User: What is the target, and where does the binder sit on it? These are the starting sequences.

Target: MSNKSAYEDLQKHVRSLKTPEIEVWKNQYPDKPYSVSIEIPEFTCICPKTGLPDFAFIKIEYAPDKCCIELKSFKMYTIFYRNIGIFNEHVINKILEDFVAACKPRWAKISGEFNPRGGIKTVVCREYKRK

Starting nanobody: QVQLQESGGGLVQAGGSLRLSCAASEHTDSFLGIGWFRQAPGKEREFVAAINTATDRTYYADSVKGRFTISRDNAKRTQYLQMSSLKPEDTAVYYCAATRGTLSVSRPEKWDYWGQGTQVTVSS

Backbone model:
Amino acid sequence: MSNKSAYEDLQKHVRSLKTPEIEVWKNQYPDKPYSVSIEIPEFTCICPKTGLPDFAFIKIEYAPDKCCIELKSFKMYTIFYRNIGIFNEHVINKILEDFVAACKPRWAKISGEFNPRGGIKTVVCREYKRK
Amino acid sequence: QVQLQESGGGLVQAGGSLRLSCAASEHTDSFLGIGWFRQAPGKEREFVAAINTATDRTYYADSVKGRFTISRDNAKRTQYLQMSSLKPEDTAVYYCAATRGTLSVSRPEKWDYWGQGTQVTVSS
């Protein structure tokens, strides 16, 4: 009972969830158009309803502007979610928002392909494009 | 060579305020990251605050969030740490730092340039 209530309360405040910092380094080719693809094939978080693990294949693609993502810090950022009860839709949106805030890319795309639960497979996608 | 020099340290009573300054030999836009670390006696150097000069994003250690404010003046080649609501636990040598490479909030060894440090002592 108390665990279910804590997970539900987290969903109300997911956008302000405190996460590890995603660090960056200087892109030395800011004038060259290129993209970077980062795959997280064994992403894990916790289902808020059941308390059981959710598993996903996550892919992020971005076009760096002045900053590139420091991958060791981003790995630690994704591992943080292994102990977090969060809906599939929320975690994918949260990751993209944190990613964009860290490096302000020209554009970024994320997809999360979650393993089936209850006979249903969920794929969540979101794009960011600088205006 | 890049030179960084801190000033503004000193003795202050708990609850008080101090402003640290760091003068650089180059404009702050020449670095990806500028920031502050601190080291208390017998402890490892720890992150305090930083600015990503490319995005203007600021970073704060949890222990100082809401009490400290980092800022910069690119034209004056200076960064500042405004410290408020000071506690005895804030007593440390404060180091100005800069990097052209990785802006790390947890790994001081990623930062390329360091000042000599300025002592801040917070008395009860």

Advisor: The target is a bacterial NADPH-dependent 7-cyano-7-deazaguanine reductase. Its site includes a strand from Val24 to Lys26, an acidic patch of Glu21, Glu23 and Glu70, and a helix end around Ala101 to Lys104. All structures and binding outcomes described here are computed, with none measured in a laboratory.

The nanobody's CDR3 pairs with the strand through backbone hydrogen bonds and meets the acidic patch with its Ser104 and Arg107. Its CDR1 residue Leu32 rests on the strand, while CDR2 lies against the helix end. Numbering is sequential along each chain, with no antibody scheme.

User: What happens with T102I/L103S?

Advisor: The pair comes out far behind the starting design in the prediction. In CDR3, Thr102 only grazes target Val24, Trp25 and Glu70, whereas Ile102 rests against target Glu23. Binder Ser103 keeps the backbone hydrogen bond that leucine makes with target Val24. Elsewhere, binder Thr55 gains contact with target Cys103, and binder Arg57 loses its hydrogen bond to target Ala101. Either change could be responsible, and neither is kept.

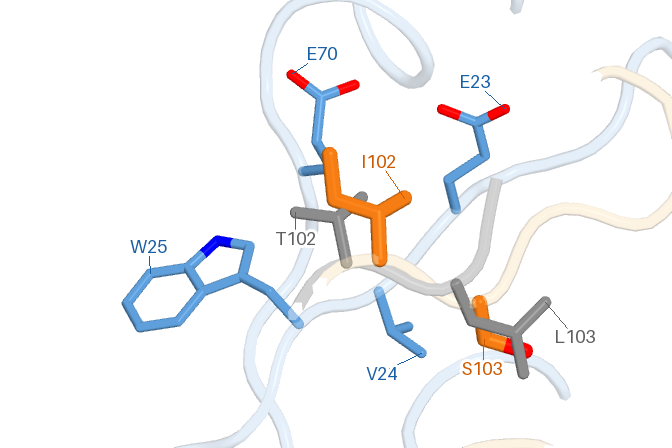
T102I/L103S is shown with old side chains in gray, new ones in orange, and target Glu23, Val24, Trp25 and Glu70 in blue. Dashes in these pictures mark polar contacts in a single prediction; the description keeps to bonds found in a majority of the models.

User: How about N52V/L103Y?

Advisor: This step is predicted to destabilize the complex greatly. Beforehand, CDR2 Asn52 lightly touches target Val24, Cys67 and Ala102, and binder Leu103 pairs with the target strand. The variant has no reliable modelled placement, so the effects of removing an amide and adding an aromatic ring cannot be traced or separated. The starting design remains the current lead.

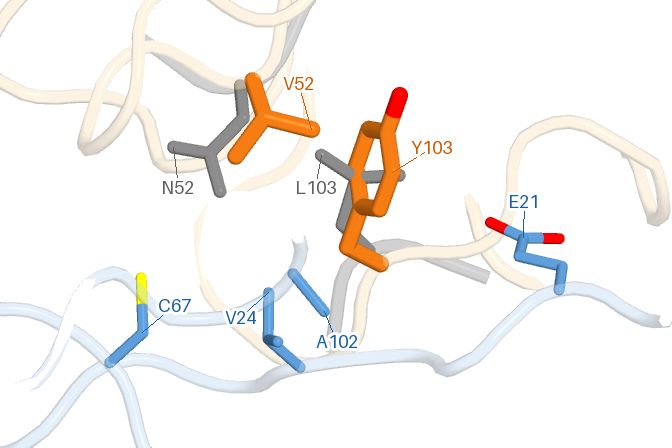
N52V/L103Y is shown near target Glu21, Val24, Cys67 and Ala102.

User: What does S104K do?

Advisor: It falls far behind in the prediction and is dropped. Binder Ser104 hydrogen bonds to target Glu23, and with lysine there the nanobody cannot be placed confidently. A positive charge might seem suited to an acidic patch, but the long side chain may not fit where the small hydroxyl does.

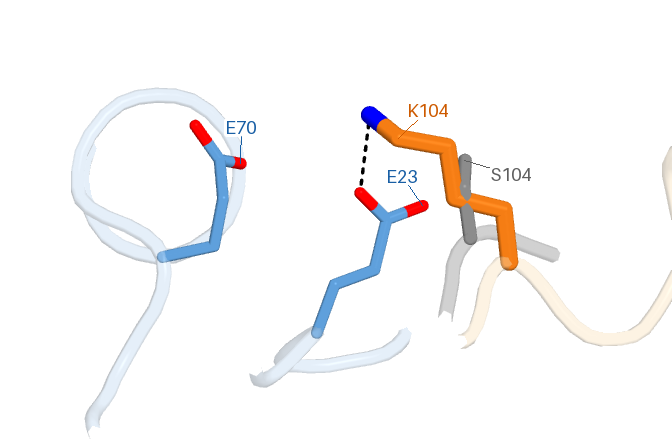
S104K appears beside target Glu23 and Glu70.

User: What comes of L32V/T55S?

Advisor: The prediction is a much less stable complex, so the starting design stays. Binder Leu32 lies across target Val24, Trp25 and Lys26, while binder Thr55 touches target Lys104 and makes a backbone hydrogen bond to it. Each change removes a carbon, which may loosen that packing, but the variant has no dependable binding geometry, and the blame cannot be divided.

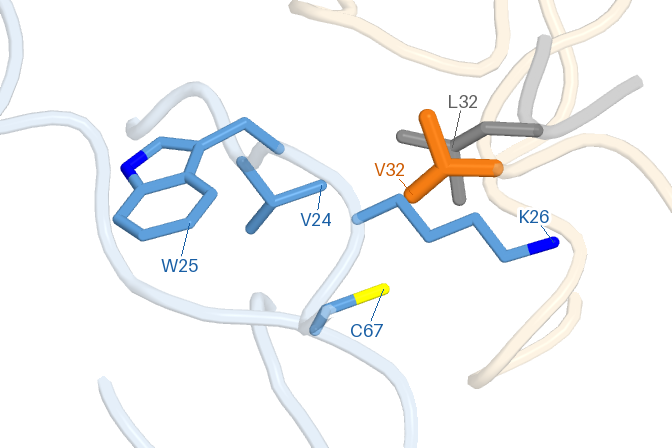
L32V is shown with target Val24, Trp25, Lys26 and Cys67.

User: And T102R?

Advisor: T102R is predicted to stabilize the complex, and it becomes the current lead. Where the binder's threonine makes only glancing contacts, arginine forms salt bridges with target Glu23 and Glu70 and lies against Glu70. Its length and positive charge probably let it reach carboxylates that threonine cannot engage.

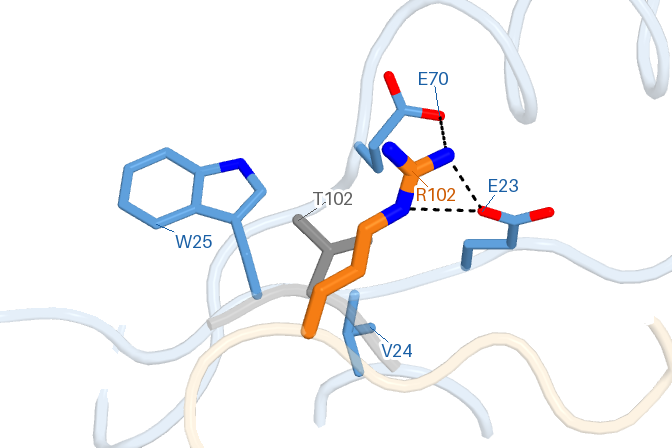
T102R is drawn with target Glu23, Val24, Trp25 and Glu70.

User: How does T55I fare?

Advisor: It comes out ahead in the prediction and joins T102R in the current lead. In CDR2, Thr55 rests on target Lys104 alone, whereas Ile55 covers both Cys103 and Lys104. A larger, nonpolar side chain plausibly suits the cysteine and the hydrocarbon part of the lysine at this helix end.

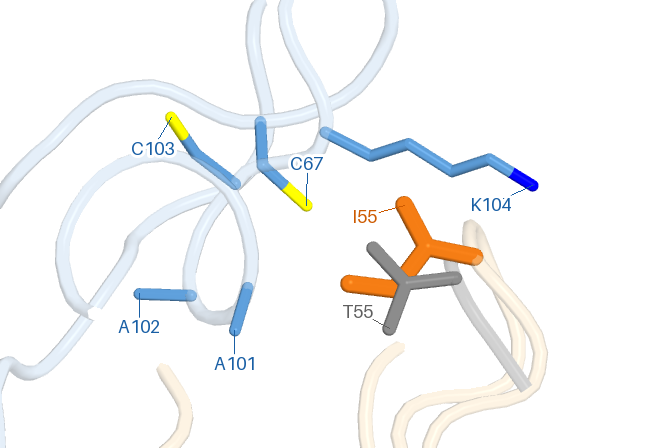
T55I appears with target Cys67 and Ala101 through Lys104.

User: What is the effect of S106V?

Advisor: Predicted stability is about unchanged, and the change is not adopted. CDR3 Ser106 hydrogen bonds to target Glu21 through both backbone and side chain, while valine merely brushes that residue. The bonds seem to add little overall, perhaps because water can satisfy the glutamate just as well.

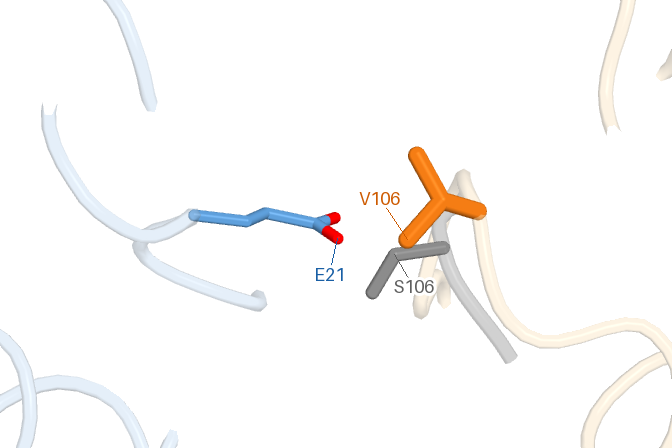
S106V is shown next to target Glu21.

User: What about N52F?

Advisor: The prediction puts it far behind the current lead, so asparagine stays. Binder Asn52 skims target Val24, Cys67 and Ala102, and phenylalanine presses against Val24 and Cys67. That added contact does not explain the loss. The ring may be awkward to accommodate, or the amide may help shape CDR2, which would also fit the earlier result with N52V/L103Y.

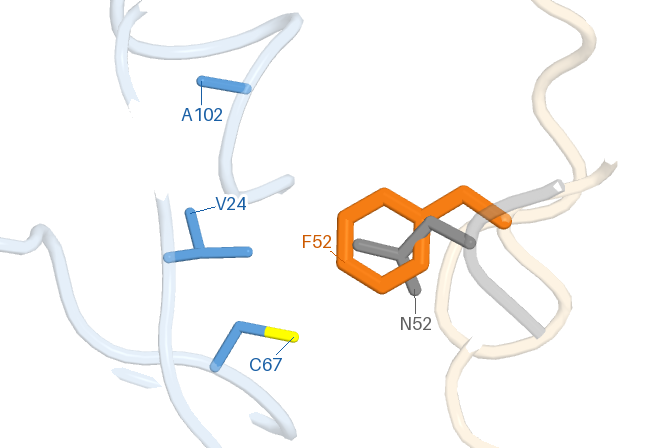
N52F is drawn among target Val24, Cys67 and Ala102.

User: Where does R57G/S104D land?

Advisor: It is predicted to destabilize the complex severely and is discarded. In the current lead, binder Arg57 lies on target Ala101 and hydrogen bonds to its backbone, while binder Ser104 touches and bonds to target Glu23. The variant yields no trustworthy arrangement. Glycine removes a side chain and aspartate brings negative charge to an acidic patch, so either could contribute.

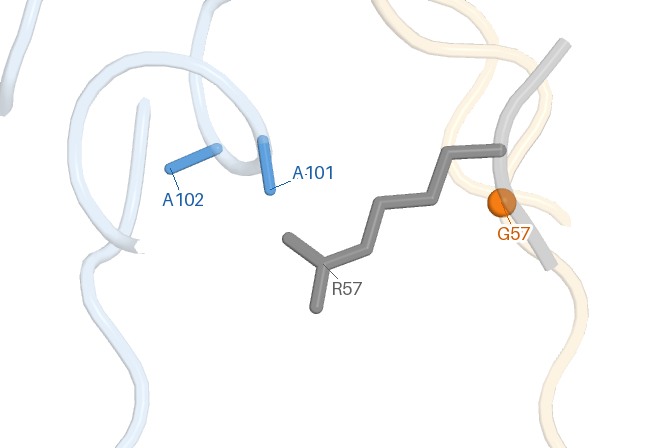
R57G is shown beside target Ala101 and Ala102.

User: What happens with S104N?

Advisor: This change comes out far behind in the prediction, and serine is retained. Binder Asn104 still hydrogen bonds to target Glu23 and adds contact with Glu21, but its neighbours fare differently. Binder Arg102 loses its salt bridge and packing with target Glu70 and touches Trp25 instead, and binder Arg107 loses its salt bridge with target Glu23. Even modest extra bulk here appears to disturb the surrounding loop.

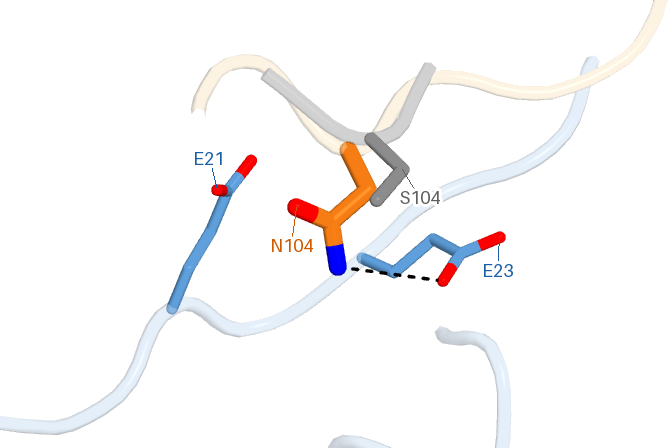
S104N appears with target Glu21 and Glu23.

User: And R57H/G101N?

Advisor: The pair is roughly level with the current lead in the prediction and is not carried forward. Binder His57 gives up arginine's hydrogen bond and hardly reaches target Ala101. In CDR3, Asn101 preserves glycine's backbone hydrogen bond with target Lys26. Both positions may be fairly tolerant, although opposing effects could also cancel.

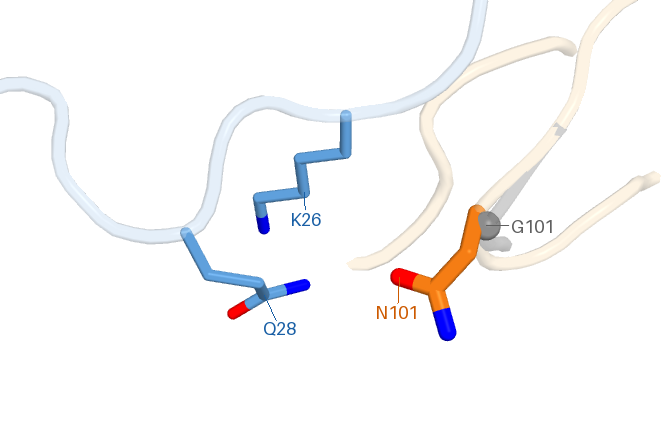
G101N is shown near target Lys26 and Gln28.

User: What does I55S do?

Advisor: A large destabilization is predicted, so isoleucine stays. Binder Ser55 trades the packing against target Cys103 and Lys104 for a hydrogen bond to the backbone of target Ala101. Binder Leu32 gains contact with target Val24, and binder Asn52 bonds to the backbone of target Ala102. Meanwhile, hydrogen bonds from binder Arg57 to target Ala101 and from binder Ser106 to target Glu21 disappear. The new contacts apparently cannot replace the nonpolar coverage.

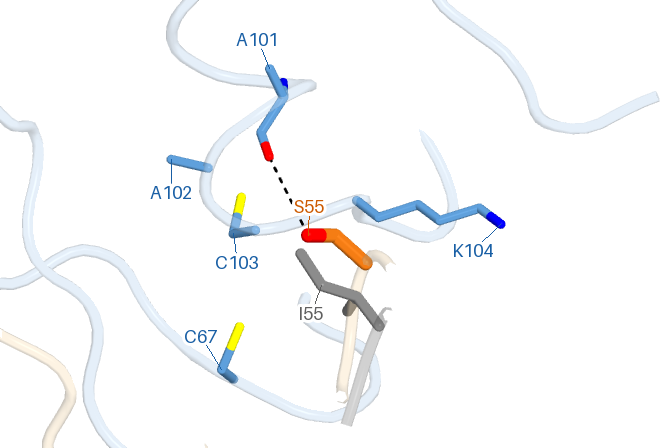
I55S is drawn with target Cys67 and Ala101 through Lys104.

User: How about I55G?

Advisor: It too trails far behind in the prediction and is set aside. Glycine has no side chain to lay against target Cys103 and Lys104, and the variant has no convincing bound position. Lost packing is a likely cause, as with serine, and a more flexible CDR2 may add to it.

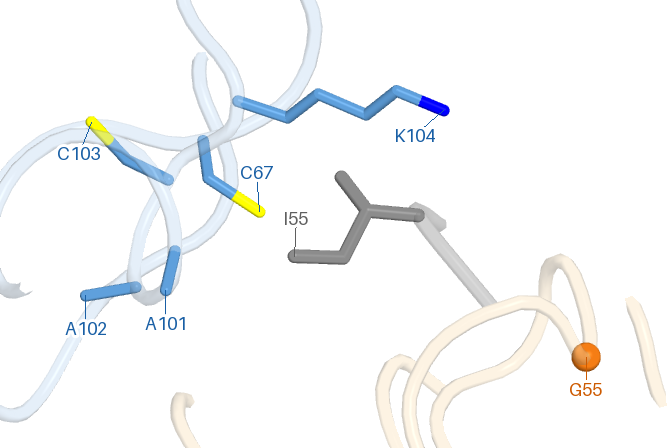
I55G is laid onto the earlier design's pose, with target Cys67 and Ala101 through Lys104.

User: What comes of S104H?

Advisor: Histidine is predicted to destabilize the complex sharply, leaving the current lead in place. Binder His104 still touches target Glu23 but lacks serine's hydrogen bond, and binder Arg107 again loses its salt bridge to that glutamate. Together with lysine and asparagine, this suggests that larger side chains interfere with how CDR3 meets the acidic patch.

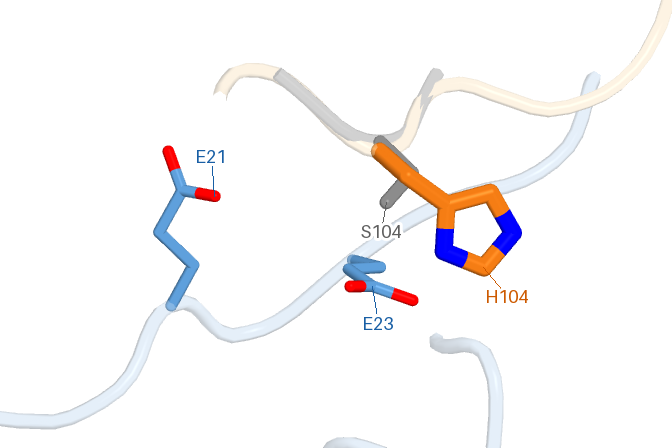
S104H is shown beside target Glu21 and Glu23.

User: How does G101Q/R102L fare?

Advisor: This step comes out ahead in the prediction, and both changes enter the current lead. Binder Gln101 keeps the backbone hydrogen bond with target Lys26 and adds a hydrogen bond to Gln28, which the shorter asparagine does not make. Binder Leu102 gives up arginine's salt bridges with target Glu23 and Glu70 but still rests on Glu70. The new bond may help, and packing may count for more than charge at binder position 102, but neither change is tested alone.

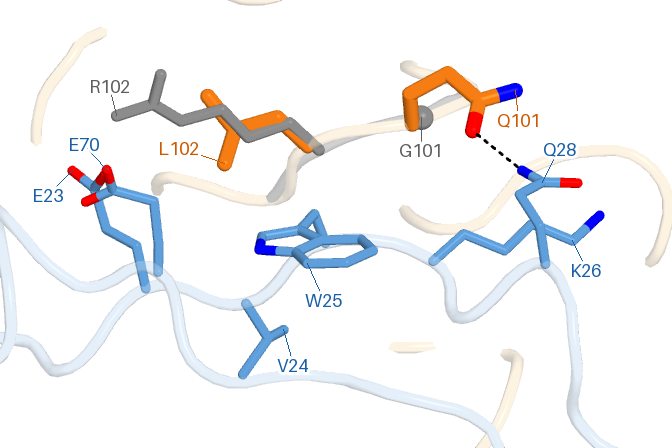
G101Q/R102L appears with target Glu23, Val24, Trp25, Lys26, Gln28 and Glu70.

User: What is the effect of Q101M?

Advisor: It makes little difference to the prediction, so glutamine is kept. Binder Met101 holds the same backbone bond with target Lys26 and replaces the hydrogen bond to Gln28 with packing against Lys26 and Gln28. A long side chain seems able to serve here through either kind of contact.

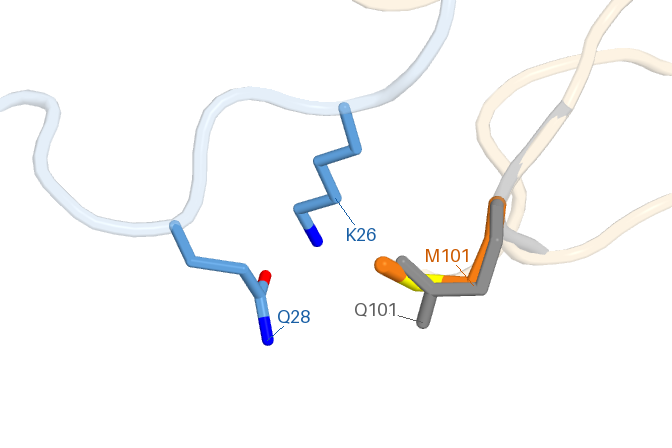
Q101M is drawn next to target Lys26 and Gln28.

User: What about L32D/S104M?

Advisor: The pair ends up far behind in the prediction and is rejected. In the current lead, binder Leu32 sits on target Trp25 and Lys26, and binder Ser104 bonds to target Glu23. The variant's placement is too uncertain to read contacts from. Aspartate puts a charge where leucine packs, and methionine replaces a small hydroxyl with a long nonpolar chain, so both are plausible causes.

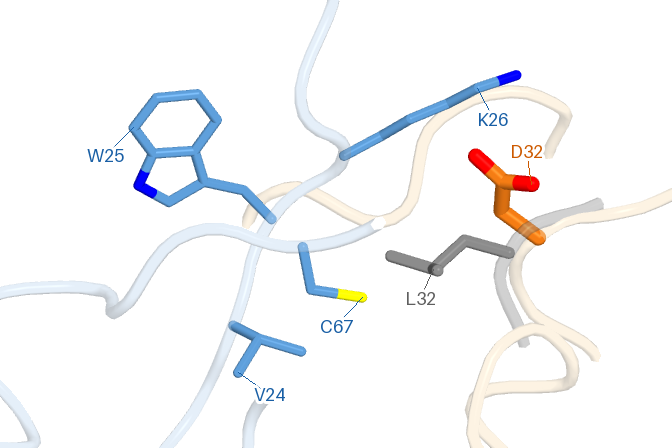
L32D is shown with target Val24, Trp25, Lys26 and Cys67.

User: Which design is best overall?

Advisor: The one carrying T55I/G101Q/R102L, which comes out far ahead of the start in the prediction and has a confidently modelled interface.

Final nanobody: QVQLQESGGGLVQAGGSLRLSCAASEHTDSFLGIGWFRQAPGKEREFVAAINTAIDRTYYADSVKGRFTISRDNAKRTQYLQMSSLKPEDTAVYYCAATRQLLSVSRPEKWDYWGQGTQVTVSS

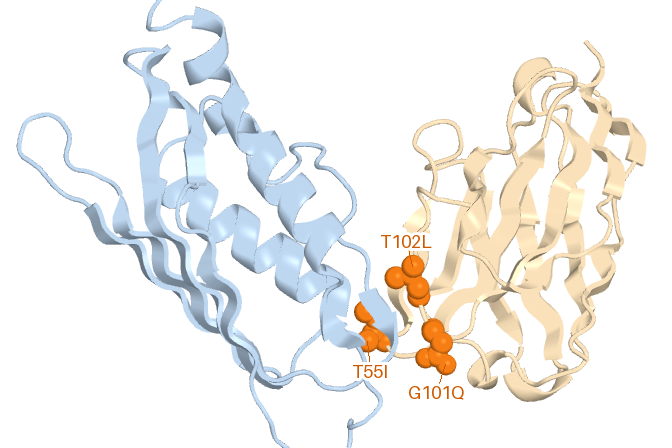
The whole final complex is shown with the target in pale blue, the binder in pale orange, and the side chains that differ from the start as orange spheres.

User: What does this target want from a binder?

Advisor: The predictions favor a CDR3 whose backbone, at positions 101 and 103, pairs with target Lys26 and Val24. Binder position 101 accepts glutamine or methionine reaching target Gln28. Binder position 102 does well with a side chain that lies against target Glu70, either arginine or, alongside Gln101, leucine. At the acidic patch, the preference is for a small serine at binder position 104, bonding to target Glu23 while binder Arg107 keeps its salt bridge there. At the helix end, nonpolar isoleucine at binder position 55 is favored for covering target Cys103 and Lys104.

The predictions argue against enlarging binder Ser104, shrinking Ile55 or putting phenylalanine in place of Asn52. Keeping binder Leu32 and Leu103 is prudent, though that evidence comes only from paired changes, while Ser106 appears more tolerant. An added contact is not enough by itself, especially when it comes at the expense of neighbouring ones.